How does a small helical protein hold a surface that mixes greasy patches with charged side chains? It has to cover the hydrophobic groups snugly while leaving nearby charges either paired or in water. The target here is a DnaT-like ssDNA-binding domain-containing protein from Succinimonas, possibly just one domain of it, and the binder is a 75-residue minibinder. All structures and binding effects here come from computation rather than measurement.

Target sequence: MNIAELKILTASPLSFEARVLYAVGIKPESRNGQIRLDYHRLTPALTISGTGFSGNAREYTPRAGDLNGVVCELIAAGLLRPAPGSRQQFASWWDGVTMDLPLHQRSLNTDRHLYRMTDSWQPDSTFKDTARLAGITDASYTPGQLAEFTAYWAGRDALLDNHRWNLRFISFLKKIHNK

Starting binder: MFFEELYFEVLFPYKDFSEENKKKRDKIIDDFLEEAKELYKSYDLDDDDVDELDKKLPKIQKKYILKLYQLQKSQ

Computed backbone of the complex, before any changes:
């Protein structure tokens, strides 16, 4: 999910069902900024069953009309739009309709772009949050530590994306901090 | 993606929970963070371990998203 989508999810008068459906059911299943809606396949994203982690959980299964109302919220917020040439079964009913995700950013494969380490490399904006999850309480590093890391890997043929380069740097810092 | 995995404040704003449920919400998020930290400790963060983390962390995140959804739905 990108920053433009997060801004809309935060700022718009969306129900929590709409936020969850988009984050769990729609965005992850989309391909190239498109998804064909299938309410039968989307139902699990908002279903609460008694077989979960609590026997006291309130059971809830959304009906098709409930899902359609949530989809209407997402359209009104600009997170979904009927694709050109798509056909509705009837007015304001979106089951079976191919949707565009208008805020889908073609990353130009930036998130999946593999590249070699260079001396100019720096950790990206996700680094601090990733380091915290990896158990590093102090994610700080010196210019000398960064230079040591980049020089080591610049001499190698490894091709990694940004996410994997950040994790390797975190692993390097963990070894230094735990020595 | 890592940013998508930490979107709990976007999906489940603190202000949207009753005073009774605010502590329960924060506990669920803390439990996610603890389980995620234990996952990261179990791996050496080499290339093969990174691929396993990318498979397992979204499943853990989805579990806690569903717990928060259930809590909010109960209000």
């Amino acid at each position: 999910m990108n920053i433009a989508e997060l801004k809309i999810l935060t700022a718009s008068p969306l129900s929590f069902e709409a936020r969850v459906l988009y984050a769990v059911g729609i965005k992850p299943e989309s391909r190239n900024g498109q998804i064909r809606l299938d309410y039968h396949r989307l139902t699990p994203a908002l279903t609460i069953s008694g077989t979960g982690f609590s026997g006291n959980a309130r059971e809830y299964t959304p009906r098709a009309g409930d899902l359609n109302g949530v989809v209407c919220e997402l359209i009104a917020a600009g997170l979904l739009r009927p694709a050109p040439g798509s056909r509705q079964q009837f007015a304001s009913w979106w089951d079976g309709v191919t949707m565009d995700l208008p805020l889908h950013q073609r990353s130009l494969n930036t998130d999946r772009h593999l590249y070699r380490m260079t001396d100019s490399w720096q950790p990206d904006s996700t680094f601090k949050d990733t380091a915290r999850l990896a158990g590093i309480t102090d994610a700080s590093y010196t210019p000398g530590q960064l230079a040591e890391f980049t020089a080591y890997w610049a001499g190698r043929d490894a091709l990694l994306d940004n996410h994997r380069w950040n994790l390797r740097f975190i692993s390097f810092l963990k070894k230094i901090h735990n020595k | 993606m890592f940013f998508e995995e930490l979107y709990f404040e976007v999906l489940f704003p603190y202000k949207d929970f009753s005073e009774e449920n605010k502590k329960k919400r924060d506990k669920i998020i803390d439990d996610f963070l603890e389980e995620a930290k234990e996952l990261y400790k179990s791996y050496d963060l080499d290339d093969d371990d990174v691929d396993e983390l990318d498979k397992k962390l979204p499943k853990i995140q989805k579990k806690y998203i569903l717990k928060l959804y259930q809590l909010q739905k109960s209000q």

Each round mutates the reference, the best design so far, and is compared with it.

Does changing aspartate 47 to phenylalanine and tyrosine 69 to tryptophan help or harm? The binder's loop residue Asp47 forms a salt bridge with target Arg168. Its Tyr69, in helix 3, lies against target Phe16, Val20, Leu46 and Ile48 and hydrogen-bonds to the Leu46 backbone. The pair greatly harms predicted binding. No reliable pose emerges, so neither the lost charge nor the larger ring can be singled out.

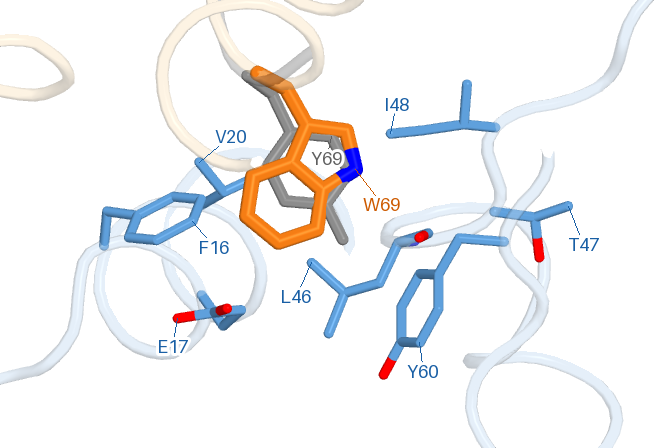
Tyrosine 69 to tryptophan, laid onto the earlier pose near target Phe16, Leu46 and Ile48, with the old side chain gray, the new one orange and target residues blue. In every panel, a dashed line is a polar contact in that particular model; a bond that most other predictions lack is treated as absent in the text.

Would lysine 37 to glutamate, with tyrosine 69 to phenylalanine, strengthen the grip? Lys37, in binder helix 2, grazes target Arg132 and Leu133, while Tyr69 occupies its hydrophobic patch. No, the modelled grip is much weaker. The binder shifts, Glu37 finds no lasting partner, and Phe69 loses target Val20 and the hydrogen bond. The missing hydroxyl may contribute.

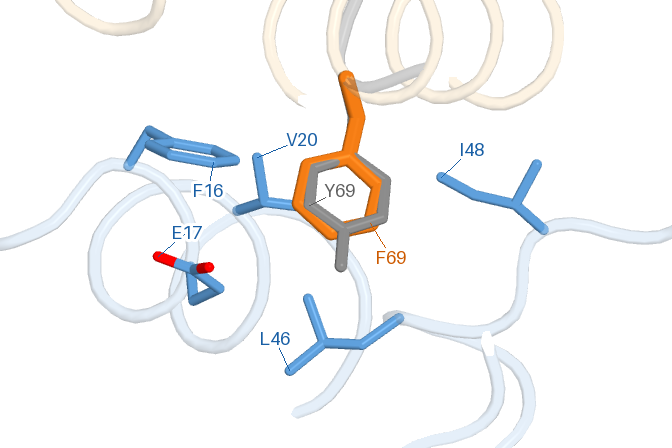
Tyrosine 69 to phenylalanine near target Phe16, Leu46 and Ile48, with the old binder laid onto the new pose.

Does leucine 45 to phenylalanine reduce affinity? This binder loop residue only brushes target Ala134, Ile170, Ser171 and Lys174. No, predicted affinity stays about the same. The ring settles against target Leu167, Arg168 and Ser171, suggesting room for bulk but little reward.

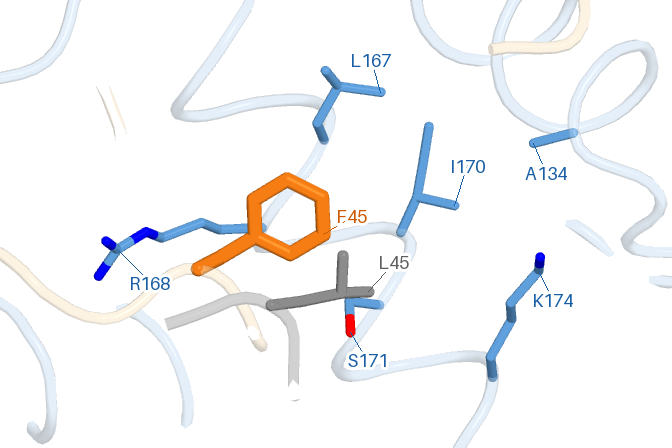
Leucine 45 to phenylalanine among target Leu167, Arg168 and Ser171.

What follows from aspartate 47 to glutamate with tyrosine 69 to phenylalanine? The old residues supply the salt bridge to target Arg168 and the hydrogen bond to target Leu46. Predicted binding is sharply reduced, with no trustworthy pose. Glutamate keeps the charge, which casts suspicion on the lost hydroxyl, though the effects are not separated.

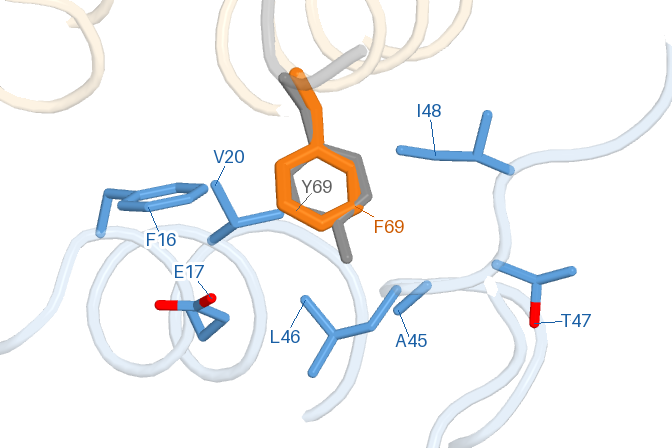
Tyrosine 69 to phenylalanine beside target Phe16, Val20 and Leu46.

Is leucine 45 to valine, with tyrosine 69 to methionine, a help or a harm? Leu45 lightly touches the target around Ser171, and Tyr69 both packs and hydrogen-bonds. The prediction is harm. The pose moves, and Val45 meets target Arg168 and Ser171. Met69 keeps tyrosine's hydrophobic neighbours without the hydrogen bond, hinting that greasiness alone is insufficient.

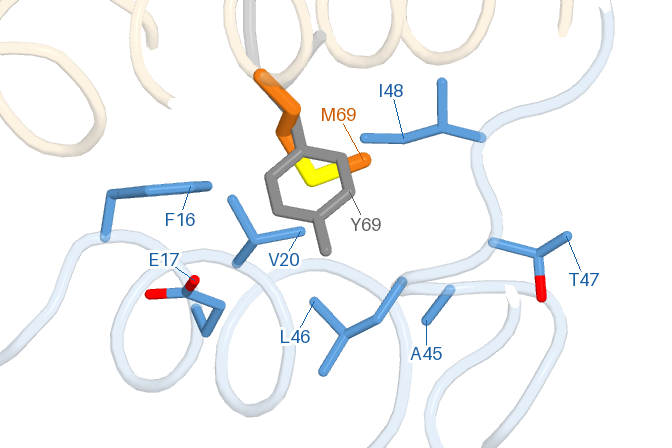
Tyrosine 69 to methionine beside target Phe16, Val20, Leu46 and Ile48.

Would aspartate 44 to serine and lysine 63 to methionine tighten the hold? The binder's loop residue Asp44 skims target Ser171, and Lys63, in helix 3, has no regular partner. No, the computed hold weakens greatly. Neither new residue engages the target, yet the pose shifts and binder Lys73 leaves target Phe16. Local contacts do not explain the loss.

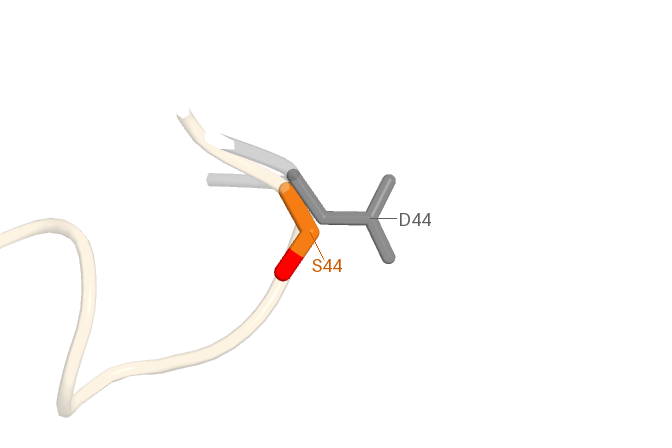
Aspartate 44 to serine, with the old binder laid onto the new pose and no target residue close enough to draw.

Does leucine 6 to glutamine, with lysine 37 to phenylalanine, lower affinity? Leu6, in binder helix 1, rests on target Leu133, which Lys37 grazes. No, expected affinity hardly changes. Gln6 loses contact while Phe37 reaches target Ala134, so a loss and a gain may cancel.

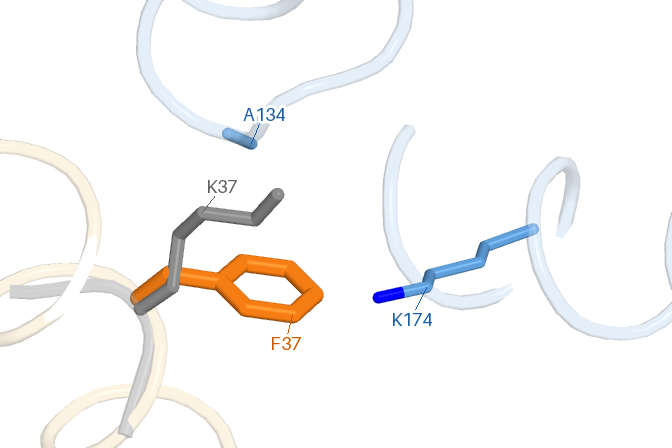
Lysine 37 to phenylalanine near target Ala134 and Lys174, with the old binder laid onto the new pose.

What is the consequence of tyrosine 69 to tryptophan alone? Tyr69 sits among target Phe16, Val20, Leu46 and Ile48, bonded to the Leu46 backbone. Modelled binding is greatly reduced. Trp69 retains all of this and adds target Glu17 and Tyr60, but binder Lys73 loses target Phe16. The larger ring probably crowds its neighbours, so more contact need not mean a better fit.

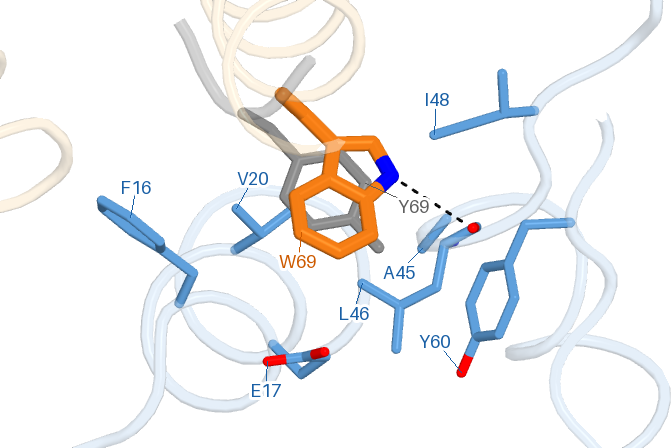
Tyrosine 69 to tryptophan among target Phe16, Glu17, Leu46 and Tyr60.

Do phenylalanine 2 to methionine and lysine 63 to leucine help or harm? Phe2, near the binder's N-terminus, leans on target Asp129, while Lys63 has no stable contact. They harm predicted binding. Neither replacement holds the target, and binder Leu11 trades target Arg19 and Ala23 for Leu9. Losing the ring may unsettle helix 1, though position 63 could also matter.

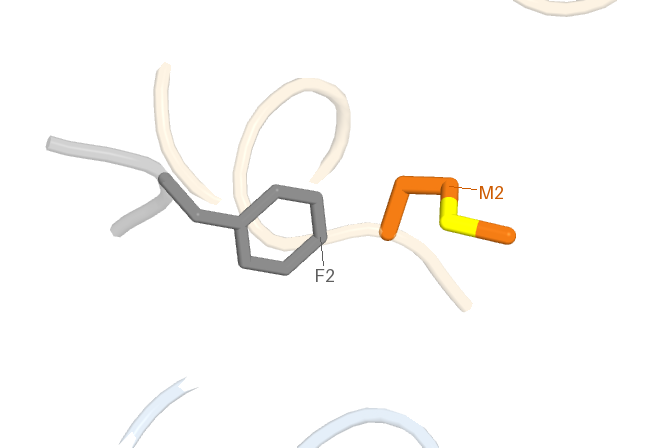
Phenylalanine 2 to methionine, with the old binder laid onto the new pose and no target residue near enough to show.

Would aspartate 46 to glutamate strengthen the grip? Asp46, in the binder loop before helix 3, makes no consistent target contact. Yes, the predicted grip is stronger, and this becomes the reference. Glu46 gains a backbone hydrogen bond with target Arg168. The longer side chain may let the loop settle closer to this positively charged stretch.

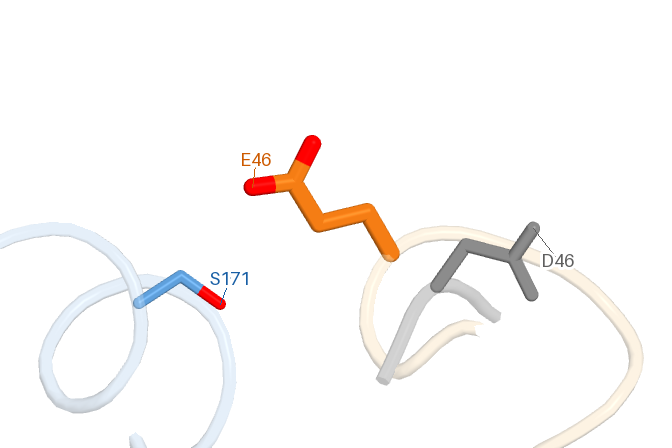
Aspartate 46 to glutamate beside target Ser171.

Does glutamate 4 to asparagine, with isoleucine 65 to valine, reduce affinity? Glu4, in binder helix 1, brushes target Leu133, and Ile65, in helix 3, lies on target Val24. No, computed affinity rises, and both mutations join Glu46 in the reference. Asn4 stays marginal, Val65 touches target Val20 as well as Val24, and binder Glu46 gains a salt bridge to target Lys175. The smaller valine may seat the helix better, but neither mutation is tested alone.

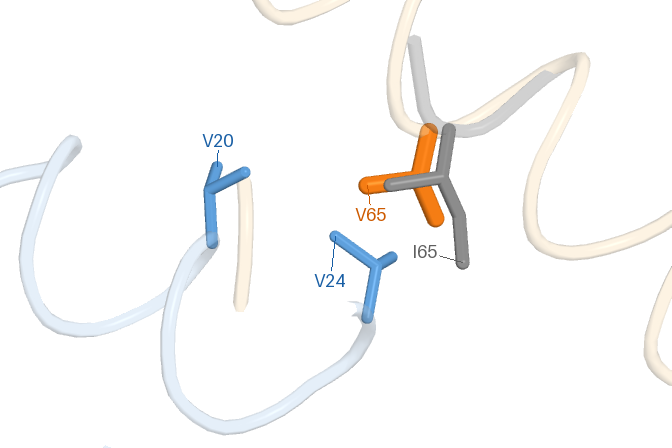
Isoleucine 65 to valine against target Val20 and Val24.

What results from glutamate 38 to lysine with tyrosine 69 to tryptophan? Glu38, in binder helix 2, has no steady partner, and Tyr69 holds its usual patch. Predicted binding is reduced. Lys38 stays free and Trp69 again reaches target Glu17 and Tyr60, while salt bridges to target Arg19 and Arg112 disappear. An oversized ring remains a plausible cause.

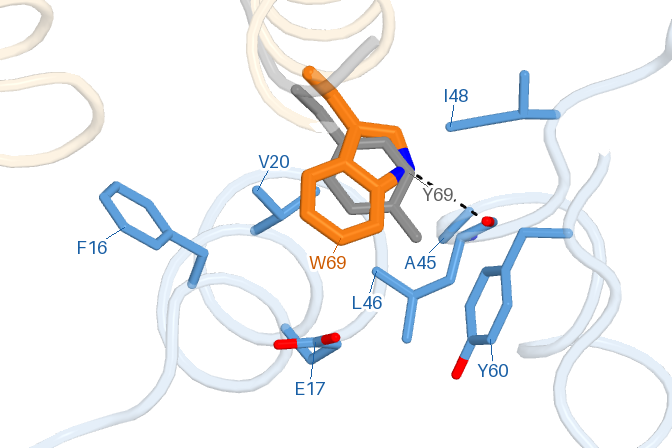
Tyrosine 69 to tryptophan near target Phe16, Glu17 and Tyr60.

Do glutamine 70 to tyrosine and lysine 73 to methionine help or harm? In binder helix 3, Gln70 touches target Ile48 and Gly52 and hydrogen-bonds to the Phe53 backbone. Lys73 lies along target Phe16, Ile48 and Tyr60 and pairs with Glu17. The modelled harm is large. Tyr70 meets target Ile48 and Ala57 and Met73 keeps lysine's packing, but both polar links vanish, which likely accounts for the drop.

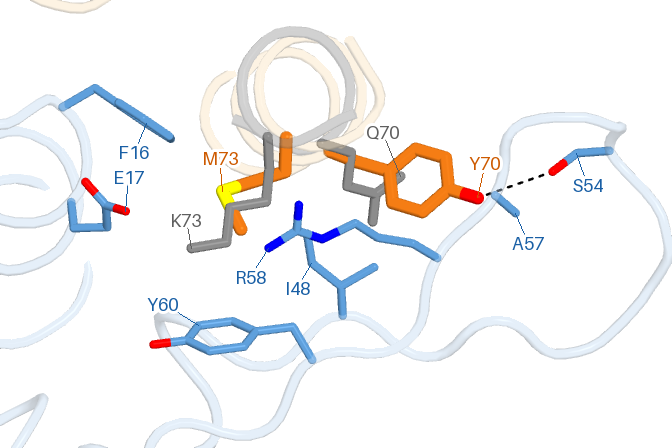
Glutamine 70 to tyrosine and lysine 73 to methionine near target Phe16, Glu17, Ile48 and Tyr60.

Would leucine 45 to phenylalanine and aspartate 47 to glutamate firm up the grip? In this reference, Leu45 rests on target Leu167 and Asp47 has no persistent contact. No, predicted binding stays roughly where it was. Phe45 adds target Ala134 and Ile170 and Glu47 remains unpaired. Contacts lost elsewhere with target Thr130 and Leu133 may offset the ring's gains.

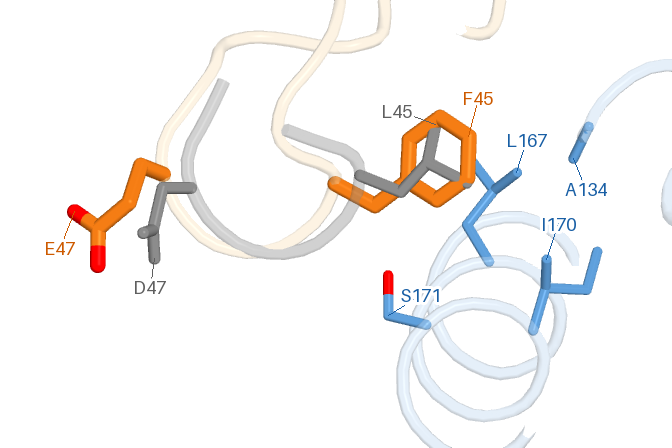
Leucine 45 to phenylalanine and aspartate 47 to glutamate near target Ala134, Leu167 and Ile170.

Does phenylalanine 12 to tyrosine, with aspartate 49 to glutamate, lower affinity? Both are in binder loops, Phe12 against target Val20 and Asp49 without a fixed partner. Yes, expected affinity falls steeply. Tyr12 still meets Val20 and Glu49 stays free, but binder Phe2 loses target Asp129 and Leu133. A hydroxyl may suit this greasy spot poorly, though the contacts leave the cause unclear.

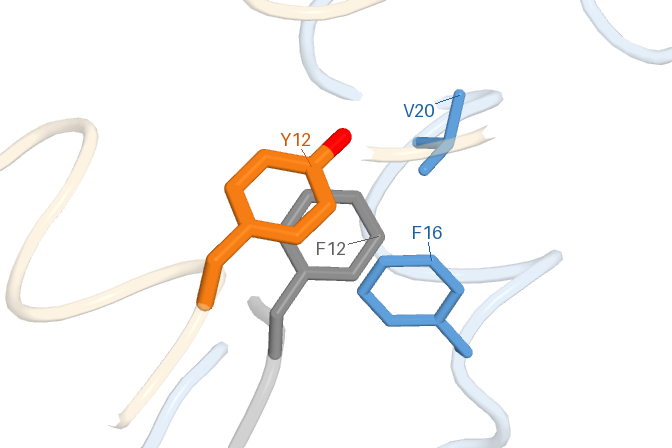
Phenylalanine 12 to tyrosine beside target Phe16 and Val20.

What comes of valine 10 to leucine with tyrosine 69 to phenylalanine? Val10, in binder helix 1, touches target Leu6 and Leu9 and makes a backbone hydrogen bond with Arg19, while Tyr69 bonds to target Leu46. Computed binding is much reduced. Leu10 trades target Leu9 for Thr10, Phe69 keeps its packing, and both hydrogen bonds go. Either loss could be responsible.

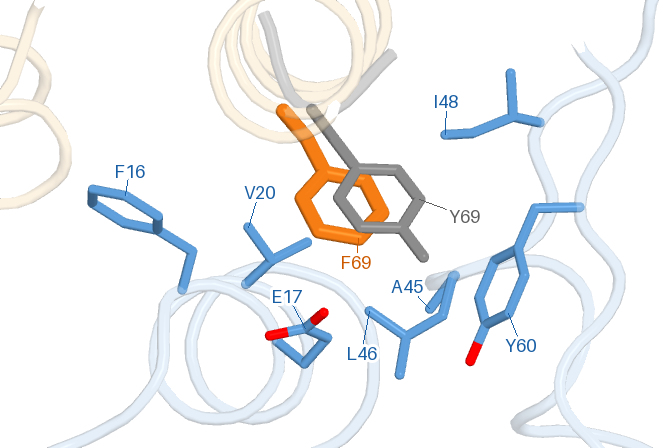
Tyrosine 69 to phenylalanine among target Phe16, Glu17, Val20 and Leu46.

Is tyrosine 7 to phenylalanine, with leucine 57 to proline, helpful or harmful? Tyr7, in binder helix 1, contacts target Met1, and Leu57, in helix 3, skims target Leu133. It is predicted to be very harmful. The pose shifts, with Phe7 adding target Ala23 and Pro57 meeting target Pro28. Proline lacks the backbone NH a helix needs, so a distorted helix 3 is a likely contributor.

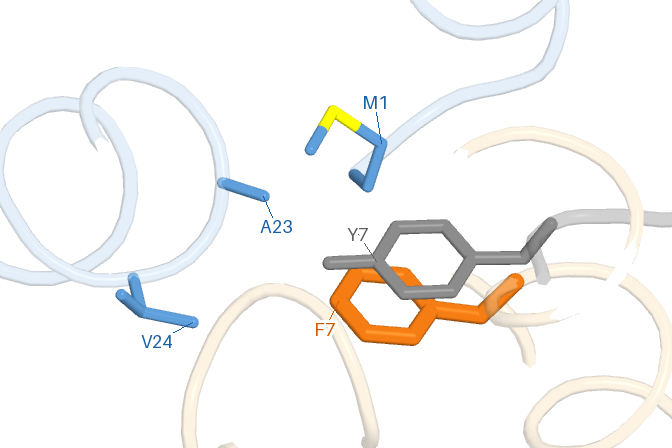
Tyrosine 7 to phenylalanine near target Met1, Ala23 and Val24, with the old binder laid onto the new pose.

Would lysine 37 to glutamine and valine 50 to isoleucine strengthen the hold? Lys37 now rests on target Leu133, and Val50, in binder helix 3, on target Arg164 and Leu167. No, the modelled hold is about unchanged. Both replacements keep those partners, and Gln37 hydrogen-bonds to the target's Arg132 backbone, while binder Tyr40 loses target Thr130. These small changes may balance out.

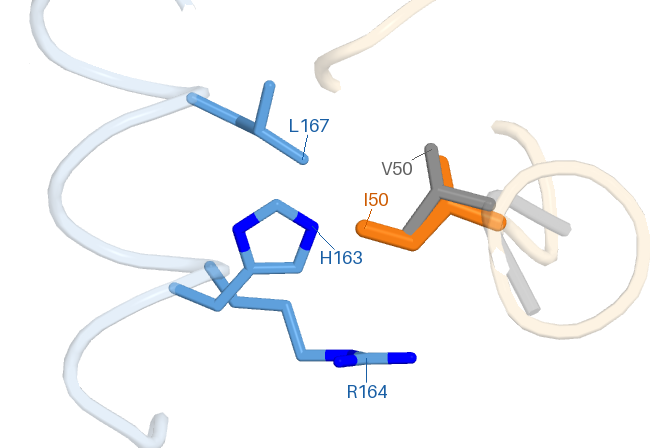
Valine 50 to isoleucine beside target His163, Arg164 and Leu167.

Which design is best overall? It carries glutamate 4 to asparagine, aspartate 46 to glutamate and isoleucine 65 to valine. Its predicted binding is far better than the starting binder's, and its interface is modelled with confidence.

Final binder: MFFNELYFEVLFPYKDFSEENKKKRDKIIDDFLEEAKELYKSYDLEDDDVDELDKKLPKIQKKYVLKLYQLQKSQ

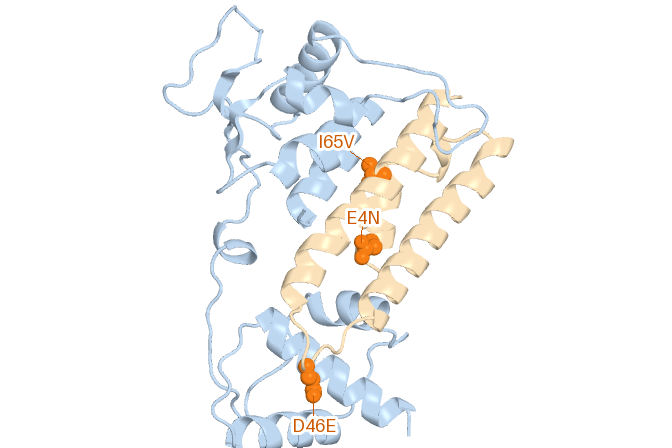
The final complex, with the target pale blue, the binder pale orange and side chains that differ from the start as orange spheres.

What does this target want from a binder? The predictions favor tyrosine at binder position 69, covering target Phe16, Val20, Leu46 and Ile48 and hydrogen-bonding to the Leu46 backbone. Every variant replacing it fares worse, although only tryptophan is tested alone. Beside it, they favor polar Gln70 and Lys73, which reach the target's Phe53 backbone and Glu17.

The favored design also lays binder Val10, Leu11, Phe12 and Val65 over the hydrophobic surface from target Leu6 to Val24, with binder Phe2 and Tyr40 on target Leu133. Acidic side chains face the target's positive charges: binder Glu46 meets Lys175, Asp51 meets Arg112 and Arg164, and Asp16 meets Arg19. Binder positions 37, 45 and 50 accept some substitutions without predicted gain. The predictions argue against enlarging the ring at 69, trading polar links for hydrophobic bulk and, more tentatively, placing proline within helix 3.